Interviewer: What is the target?

Designer: It is uL23, a protein of the large ribosomal subunit. The site spans a strand, nearby helices and loops, and the C-terminal tail.

Interviewer: The target sequence is: MENRDIIKRPVITERSSEQMAQDKYTFDVDTRANKTQIKIAIEDIFNVKVDKVNVMNYKAKKKRVGRYNGYTNKRRKAIVTLKEGSIDFFN

The starting nanobody, numbered sequentially along its chain, is: EVQLVESGGGLVQPGGSLRLSCAASGFPIRYYYMSWVRQAPGKGLEWIGEIFNAGLIYYNPSLKSLVTISRDNSKNTLYLQMNSLRAEDTATYYCTAEPMIESEDGVNPIYWGQGTTVTVSS

Predicted starting complex, target first:
């Protein structure tokens, strides 16, 4: 599984945007990914150093999301705390 | 007002190459998930891929070897490079844009261009 297969889209909300000031960045990730895989992928993709990774799983919901209409799939999110570097999703 | 205008379509021979452009106006594309989608005659929509920053480009696995998505933020333009074109790549190609910042009260809108037609035929 390639690093880009592990890290999907950033999750950008009011809450996650506030967390960026604390070097915390939230991502949708592959449902099979573990914390170590997520850490390696983030460090490689963004050229940063990760302090810790927290993961959460979510059930499918009825919702219009992204480029797909209908239900959300099962989702796994990761909050990645950096010890070096920063990530700019809008560059 | 948000607009997406695709261009670069036309008739091309099998094995040929074509680069499509999608000019965006009314918003800076750097803040959007920019995607390409195509629809062959009589068929459903097929997602080609998306780009939202230099490090994250995702492709439909069945098309990954045939296409390259890129963008130029200074020209506010999205590109689709297609190589080794086949008759089955005949389709209308659409550019889409979805805001990266999620709305708390609803689903983000998805903006679509009018499409540009690619015909692959000898």

How do they meet?

Designer: Binder Glu50 and Glu98 form salt bridges with target Arg9, while binder Tyr33 and Phe52 lie against it. CDR3 covers target Ile12, Phe89 and Phe90. All structures and effects on binding here are computed from a model's view of the interface, not measured.

Interviewer: What does the replacement E102L do in CDR3?

Designer: It scores about level with the start, which remains the working design. Leucine, like glutamate, touches target Thr13 and makes a backbone-to-backbone hydrogen bond with Ile12. That bond needs no particular side chain, which may explain the tolerance.

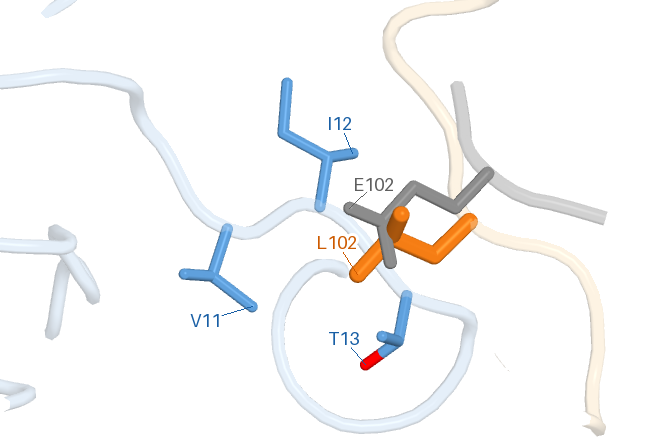
E102L beside target Val11, Ile12 and Thr13, with the old side chain gray, the new one orange and target residues blue. Throughout, dashed lines are the polar contacts of just the one model drawn; the text counts only contacts that most of the models share.

Interviewer: And E50R with Y58F, in CDR2?

Designer: That candidate comes out behind in the prediction, with no reliable placement. It puts a positive charge where Glu50 pairs with target Arg9, and removes the hydroxyl through which binder Tyr58 bonds to the backbone of target Ile7 and Lys8. Either could hurt.

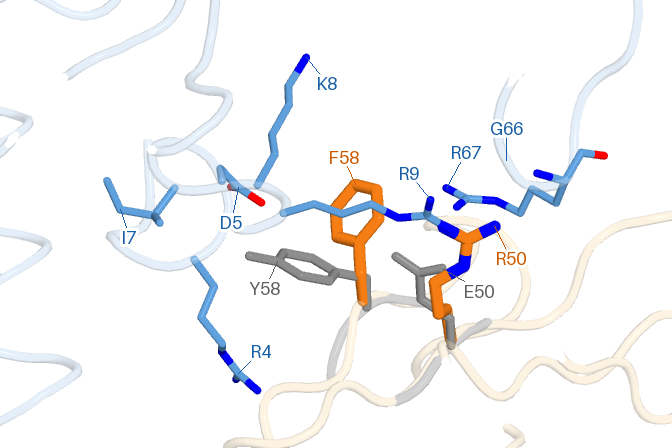
E50R and Y58F laid onto the earlier design's pose, near target Arg4, Ile7, Lys8 and Arg9.

Interviewer: What about E50Q, I57Y and E98T together?

Designer: They score below the start, and the pose is uncertain. Both acidic partners of target Arg9 become neutral, a plausible cause, though the replacement of binder Ile57, which only grazes target Arg4, may contribute.

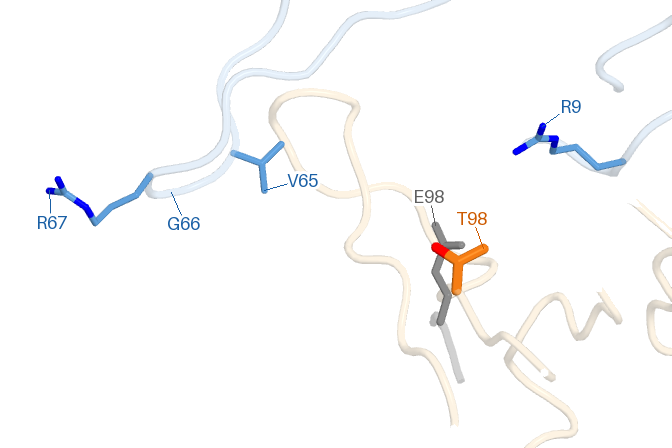
E98T with target Arg9, Val65 and Arg67.

Interviewer: How does Y58N fare alone?

Designer: It is predicted to bind worse, and the model cannot place it confidently. Asparagine may be too short to reproduce tyrosine's backbone bonds and its packing against target Arg4 and Lys8.

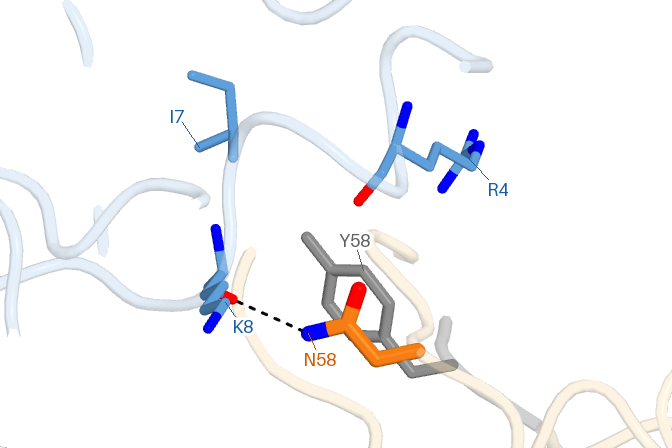
Y58N with target Arg4, Ile7 and Lys8.

Interviewer: And Y33I in CDR1, paired with Y58E?

Designer: The pair scores below the start, again without a trustworthy pose. Two rings that bond to target backbone disappear, one at Pro10 and one at Ile7 and Lys8, so the blame cannot be divided.

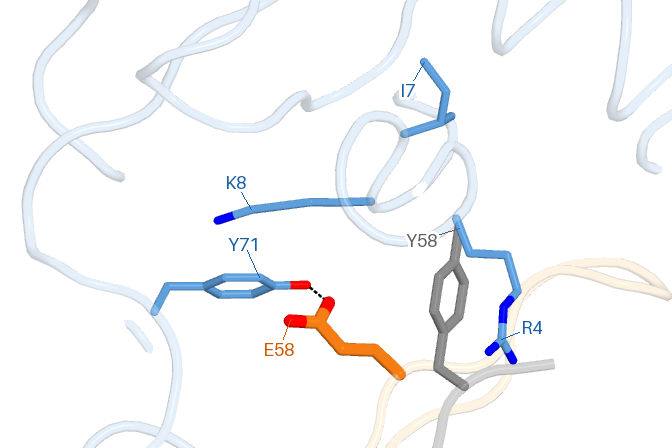
Y58E near target Arg4, Ile7 and Lys8.

Interviewer: What happens with Y33F?

Designer: It comes out ahead in the prediction and becomes the working design. The hydrogen bond to target Pro10 goes, but the ring now rests on Pro10 as well as Arg9. Binder Asn53 gains a bond to the backbone of target Asp88, and binder Glu102 a salt bridge with target Arg75. Nonpolar packing seems more useful here than the hydroxyl.

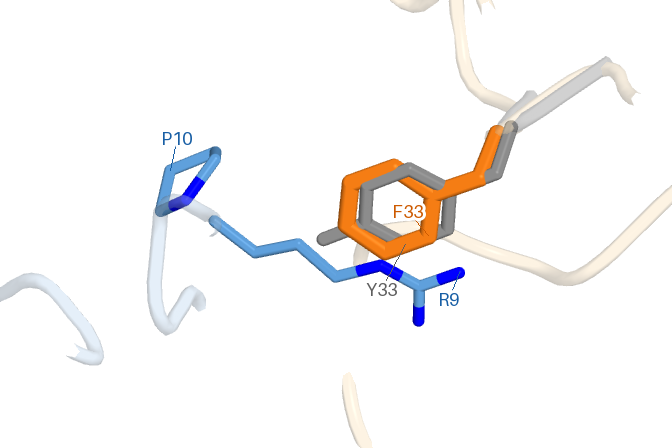
Y33F beside target Arg9 and Pro10.

Interviewer: What does Y58L do on that background?

Designer: It scores below the working design. Leucine touches target Lys8, but its side chain cannot make tyrosine's hydrogen bonds. Binder Leu56 also loses target Ile45 and Phe46, and binder Met100 loses target Phe89, suggesting a wider loosening.

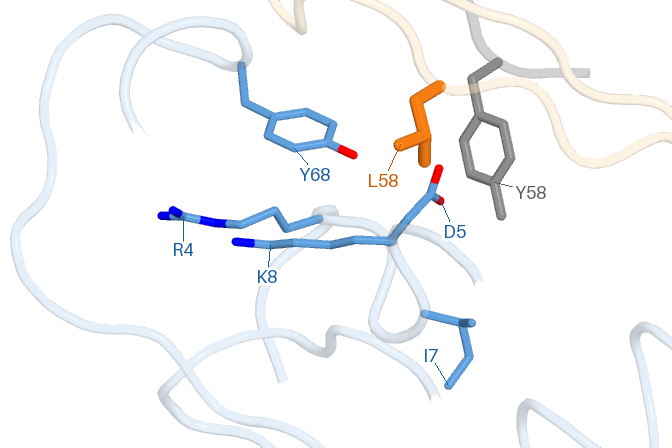
Y58L with target Arg4, Ile7 and Lys8.

Interviewer: How about F52I, G55A and E104P?

Designer: This candidate is predicted to bind better, and all three carry forward. Binder Ile52 keeps phenylalanine's contacts with target Arg9 and Pro10. Where glycine has no lasting contact, Ala55 meets target Phe46 and bonds through its backbone to Arg4. Binder position 104 has no stable partner either way. Binder Arg30 gains target Phe90, and binder Asn53 switches from target Asp88 to Phe89. Alanine's methyl against a ring could help, but no replacement is isolated.

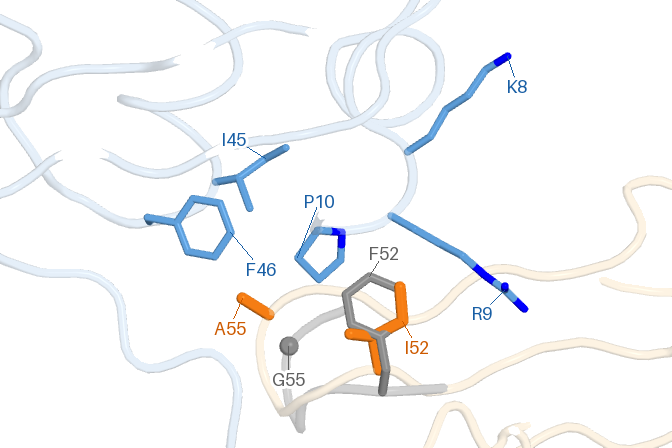
F52I and G55A with target Arg9, Pro10, Ile45 and Phe46.

Interviewer: And L56E, in CDR2?

Designer: It comes out far behind in the prediction, with no dependable pose. Leucine sits against target Phe46, and a carboxylate probably pays heavily for shedding water in such a nonpolar spot.

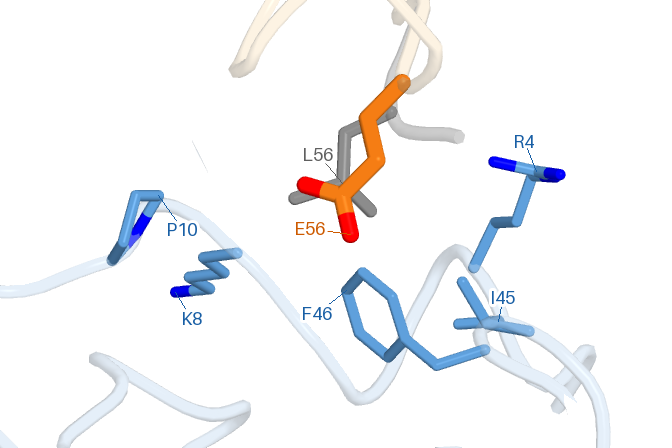
L56E laid onto the earlier design's pose, near target Arg4, Ile45 and Phe46.

Interviewer: What of Y31D with Y58W?

Designer: They score far below the working design. Binder Asp31, in CDR1, still touches target Phe90. Tryptophan spreads across target Arg4, Ile7, Lys8 and Arg67, but loses the bond to Ile7. Binder Asn53 and Ala54 also lose their bonds to the target's tail. Broader contact at one position does not ensure a better interface.

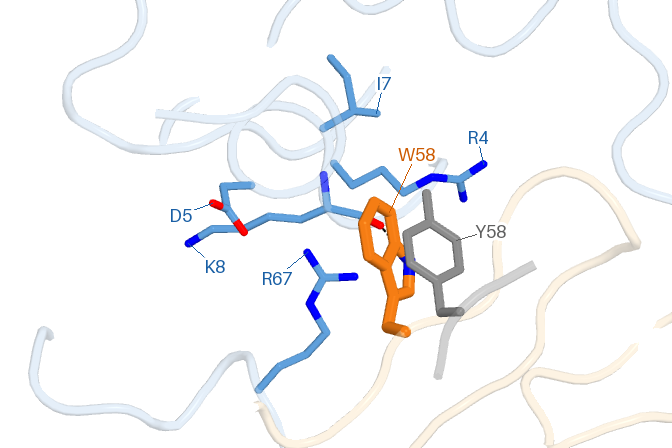
Y58W among target Arg4, Ile7, Lys8 and Arg67.

Interviewer: And R30K with L56T?

Designer: Predicted binding is much worse, and the placement is unresolved. In the working design, these residues lean on target Phe90 and Phe46 respectively. Smaller, more polar threonine may cover a ring poorly, though lysine could share responsibility.

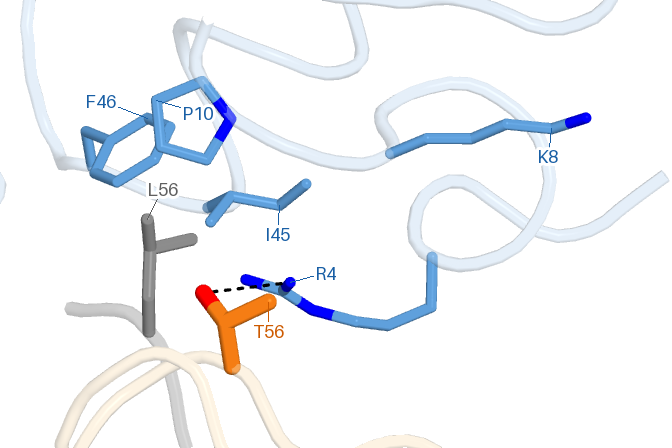
L56T near target Pro10, Ile45 and Phe46.

Interviewer: What does F33V do?

Designer: It scores far below the working design. Valine hardly reaches target Arg9 and leaves Pro10, and binder Glu50 loses its salt bridge. Despite new contacts elsewhere, the ring seems needed, perhaps to hold the arginine in position.

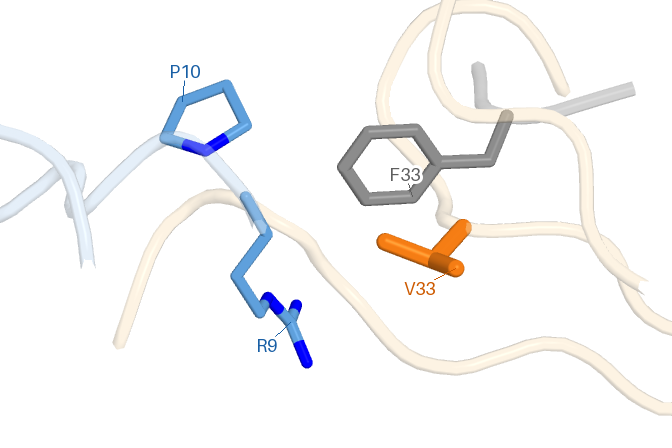
F33V beside target Arg9 and Pro10.

Interviewer: How do F33Y, I52M and A55V fare?

Designer: Together they fall far behind in the prediction. Tyrosine regains its bond to target Pro10, methionine keeps Arg9 but loses Pro10, and valine adds target Ile45. Undoing Y33F probably costs something, but these contacts do not explain so large a drop.

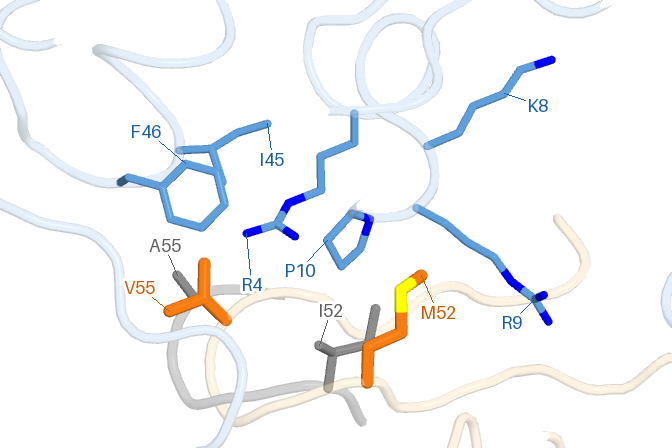
I52M and A55V with target Arg9, Pro10, Ile45 and Phe46.

Interviewer: What about Y58F by itself?

Designer: It is predicted to bind worse. The ring touches target Lys8, but the backbone bonds to Ile7 and Lys8 vanish, along with CDR2 contacts to target Phe46, Phe89 and Asn91. This isolates the hydroxyl: the same removal that helps at binder position 33 hurts here.

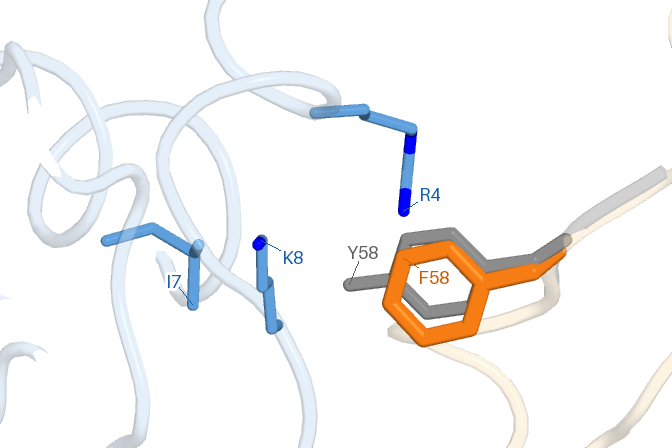
Y58F with target Arg4, Ile7 and Lys8.

Interviewer: And F33Q with I101E?

Designer: That candidate scores far below the working design. Binder Glu101 keeps isoleucine's contact with target Ile12, though it brings charge to a nonpolar partner. Glutamine only brushes target Arg9 and Arg64, and binder Glu50 loses its salt bridge. The resemblance to F33V points toward the missing ring, without proving it.

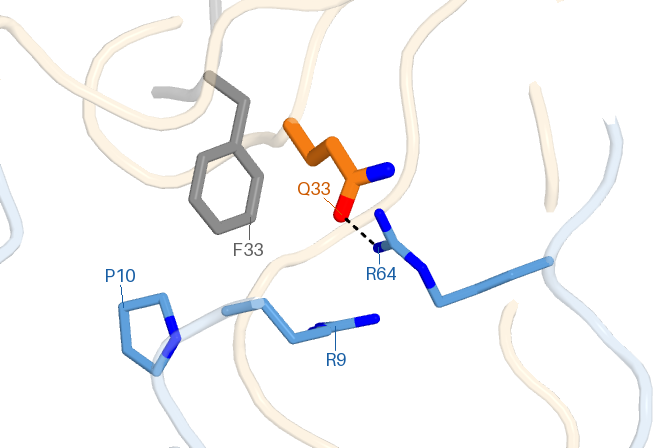
F33Q near target Arg9, Pro10 and Arg64.

Interviewer: What happens with Y58I and M100L?

Designer: They are predicted to bind much worse. Isoleucine touches target Lys8 without tyrosine's hydrogen bonds, while leucine in CDR3 keeps target Phe90 but loses Ile12. CDR2's bonds to the target's tail go too, and gains elsewhere, including a salt bridge to target Glu2, apparently cannot compensate.

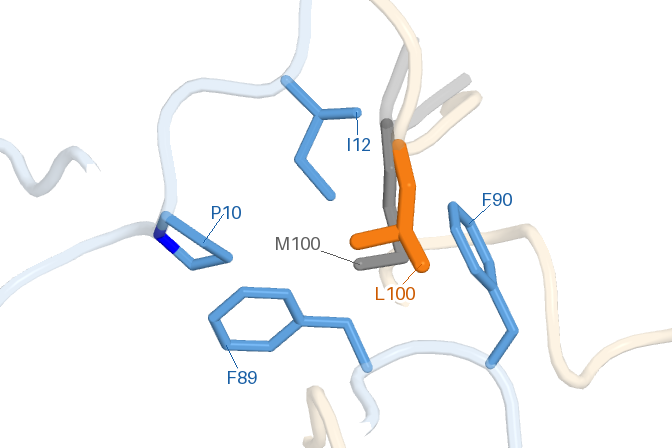
M100L with target Ile12, Phe89 and Phe90.

Interviewer: And I52W with Y58H?

Designer: The pair comes out far ahead in the prediction and becomes the working design. Tryptophan keeps the packing against target Arg9 and Pro10 and adds a hydrogen bond to the Lys8 backbone. Histidine bonds to the backbone of target Arg4 and Ile7 and rests against Lys8. Binder Leu56 moves from target Phe46 to Arg4 and Ile7. The two rings may share the bonding that tyrosine handles alone, but neither can be credited separately.

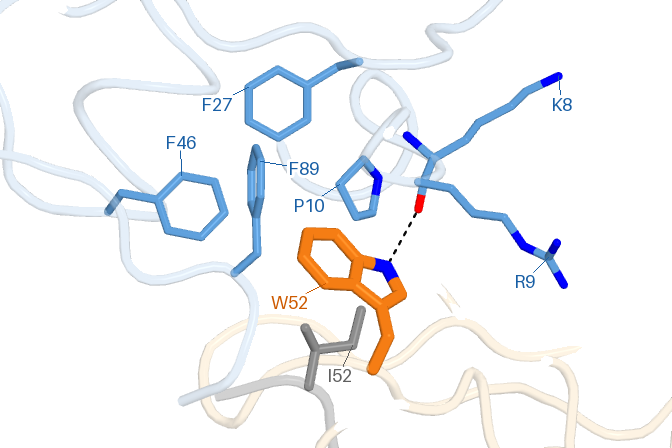
I52W with target Lys8, Arg9, Pro10 and Phe46.

Interviewer: What does F33W do there?

Designer: It scores far below the working design. The larger ring keeps target Arg9 but loses Pro10. Binder His58 gains a bond to target Lys8 while binder Trp52 loses its own, and contacts with target Asp88 and Phe90 are lost. The extra bulk probably displaces its neighbours.

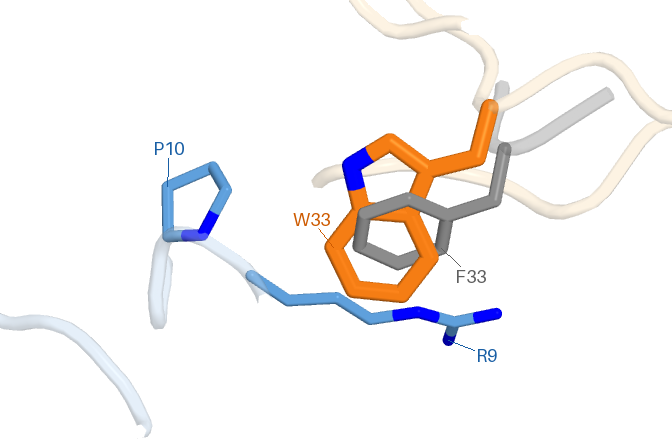
F33W beside target Arg9 and Pro10.

Interviewer: Which design is best overall?

Designer: The one carrying Y33F, F52W, G55A, Y58H and E104P relative to the start. It is predicted to bind far better, with a confidently modelled interface. Its sequence is: EVQLVESGGGLVQPGGSLRLSCAASGFPIRYYFMSWVRQAPGKGLEWIGEIWNAALIHYNPSLKSLVTISRDNSKNTLYLQMNSLRAEDTATYYCTAEPMIESPDGVNPIYWGQGTTVTVSS

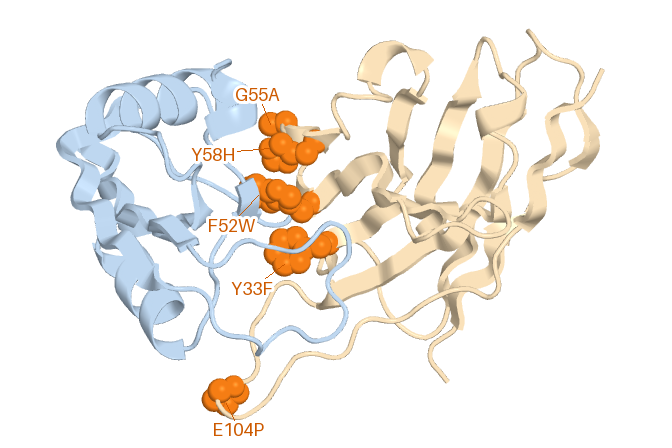
The final complex, with the target pale blue, the binder pale orange and side chains that differ from the start as orange spheres.

Interviewer: So what does this target want from a binder?

Designer: The predictions favor surrounding target Arg9 and Pro10 with acids at binder positions 50 and 98 and phenylalanine at 33. They favor rings that donate hydrogen bonds to the target's backbone at Arg4, Ile7 and Lys8, best supplied by binder Trp52 and His58 together. Around that core, the best design keeps a small Ala55 against target Phe46, a nonpolar Leu56 beside it, and hydrophobic Met100 and Ile101 over target Ile12 and Phe90.

On the binder, they argue against shrinking or enlarging the ring at 33, placing an acid at 56, or using a short or purely nonpolar side chain at 58. Removing the acidic partners of target Arg9 also looks unfavorable, though that evidence comes only from combined replacements.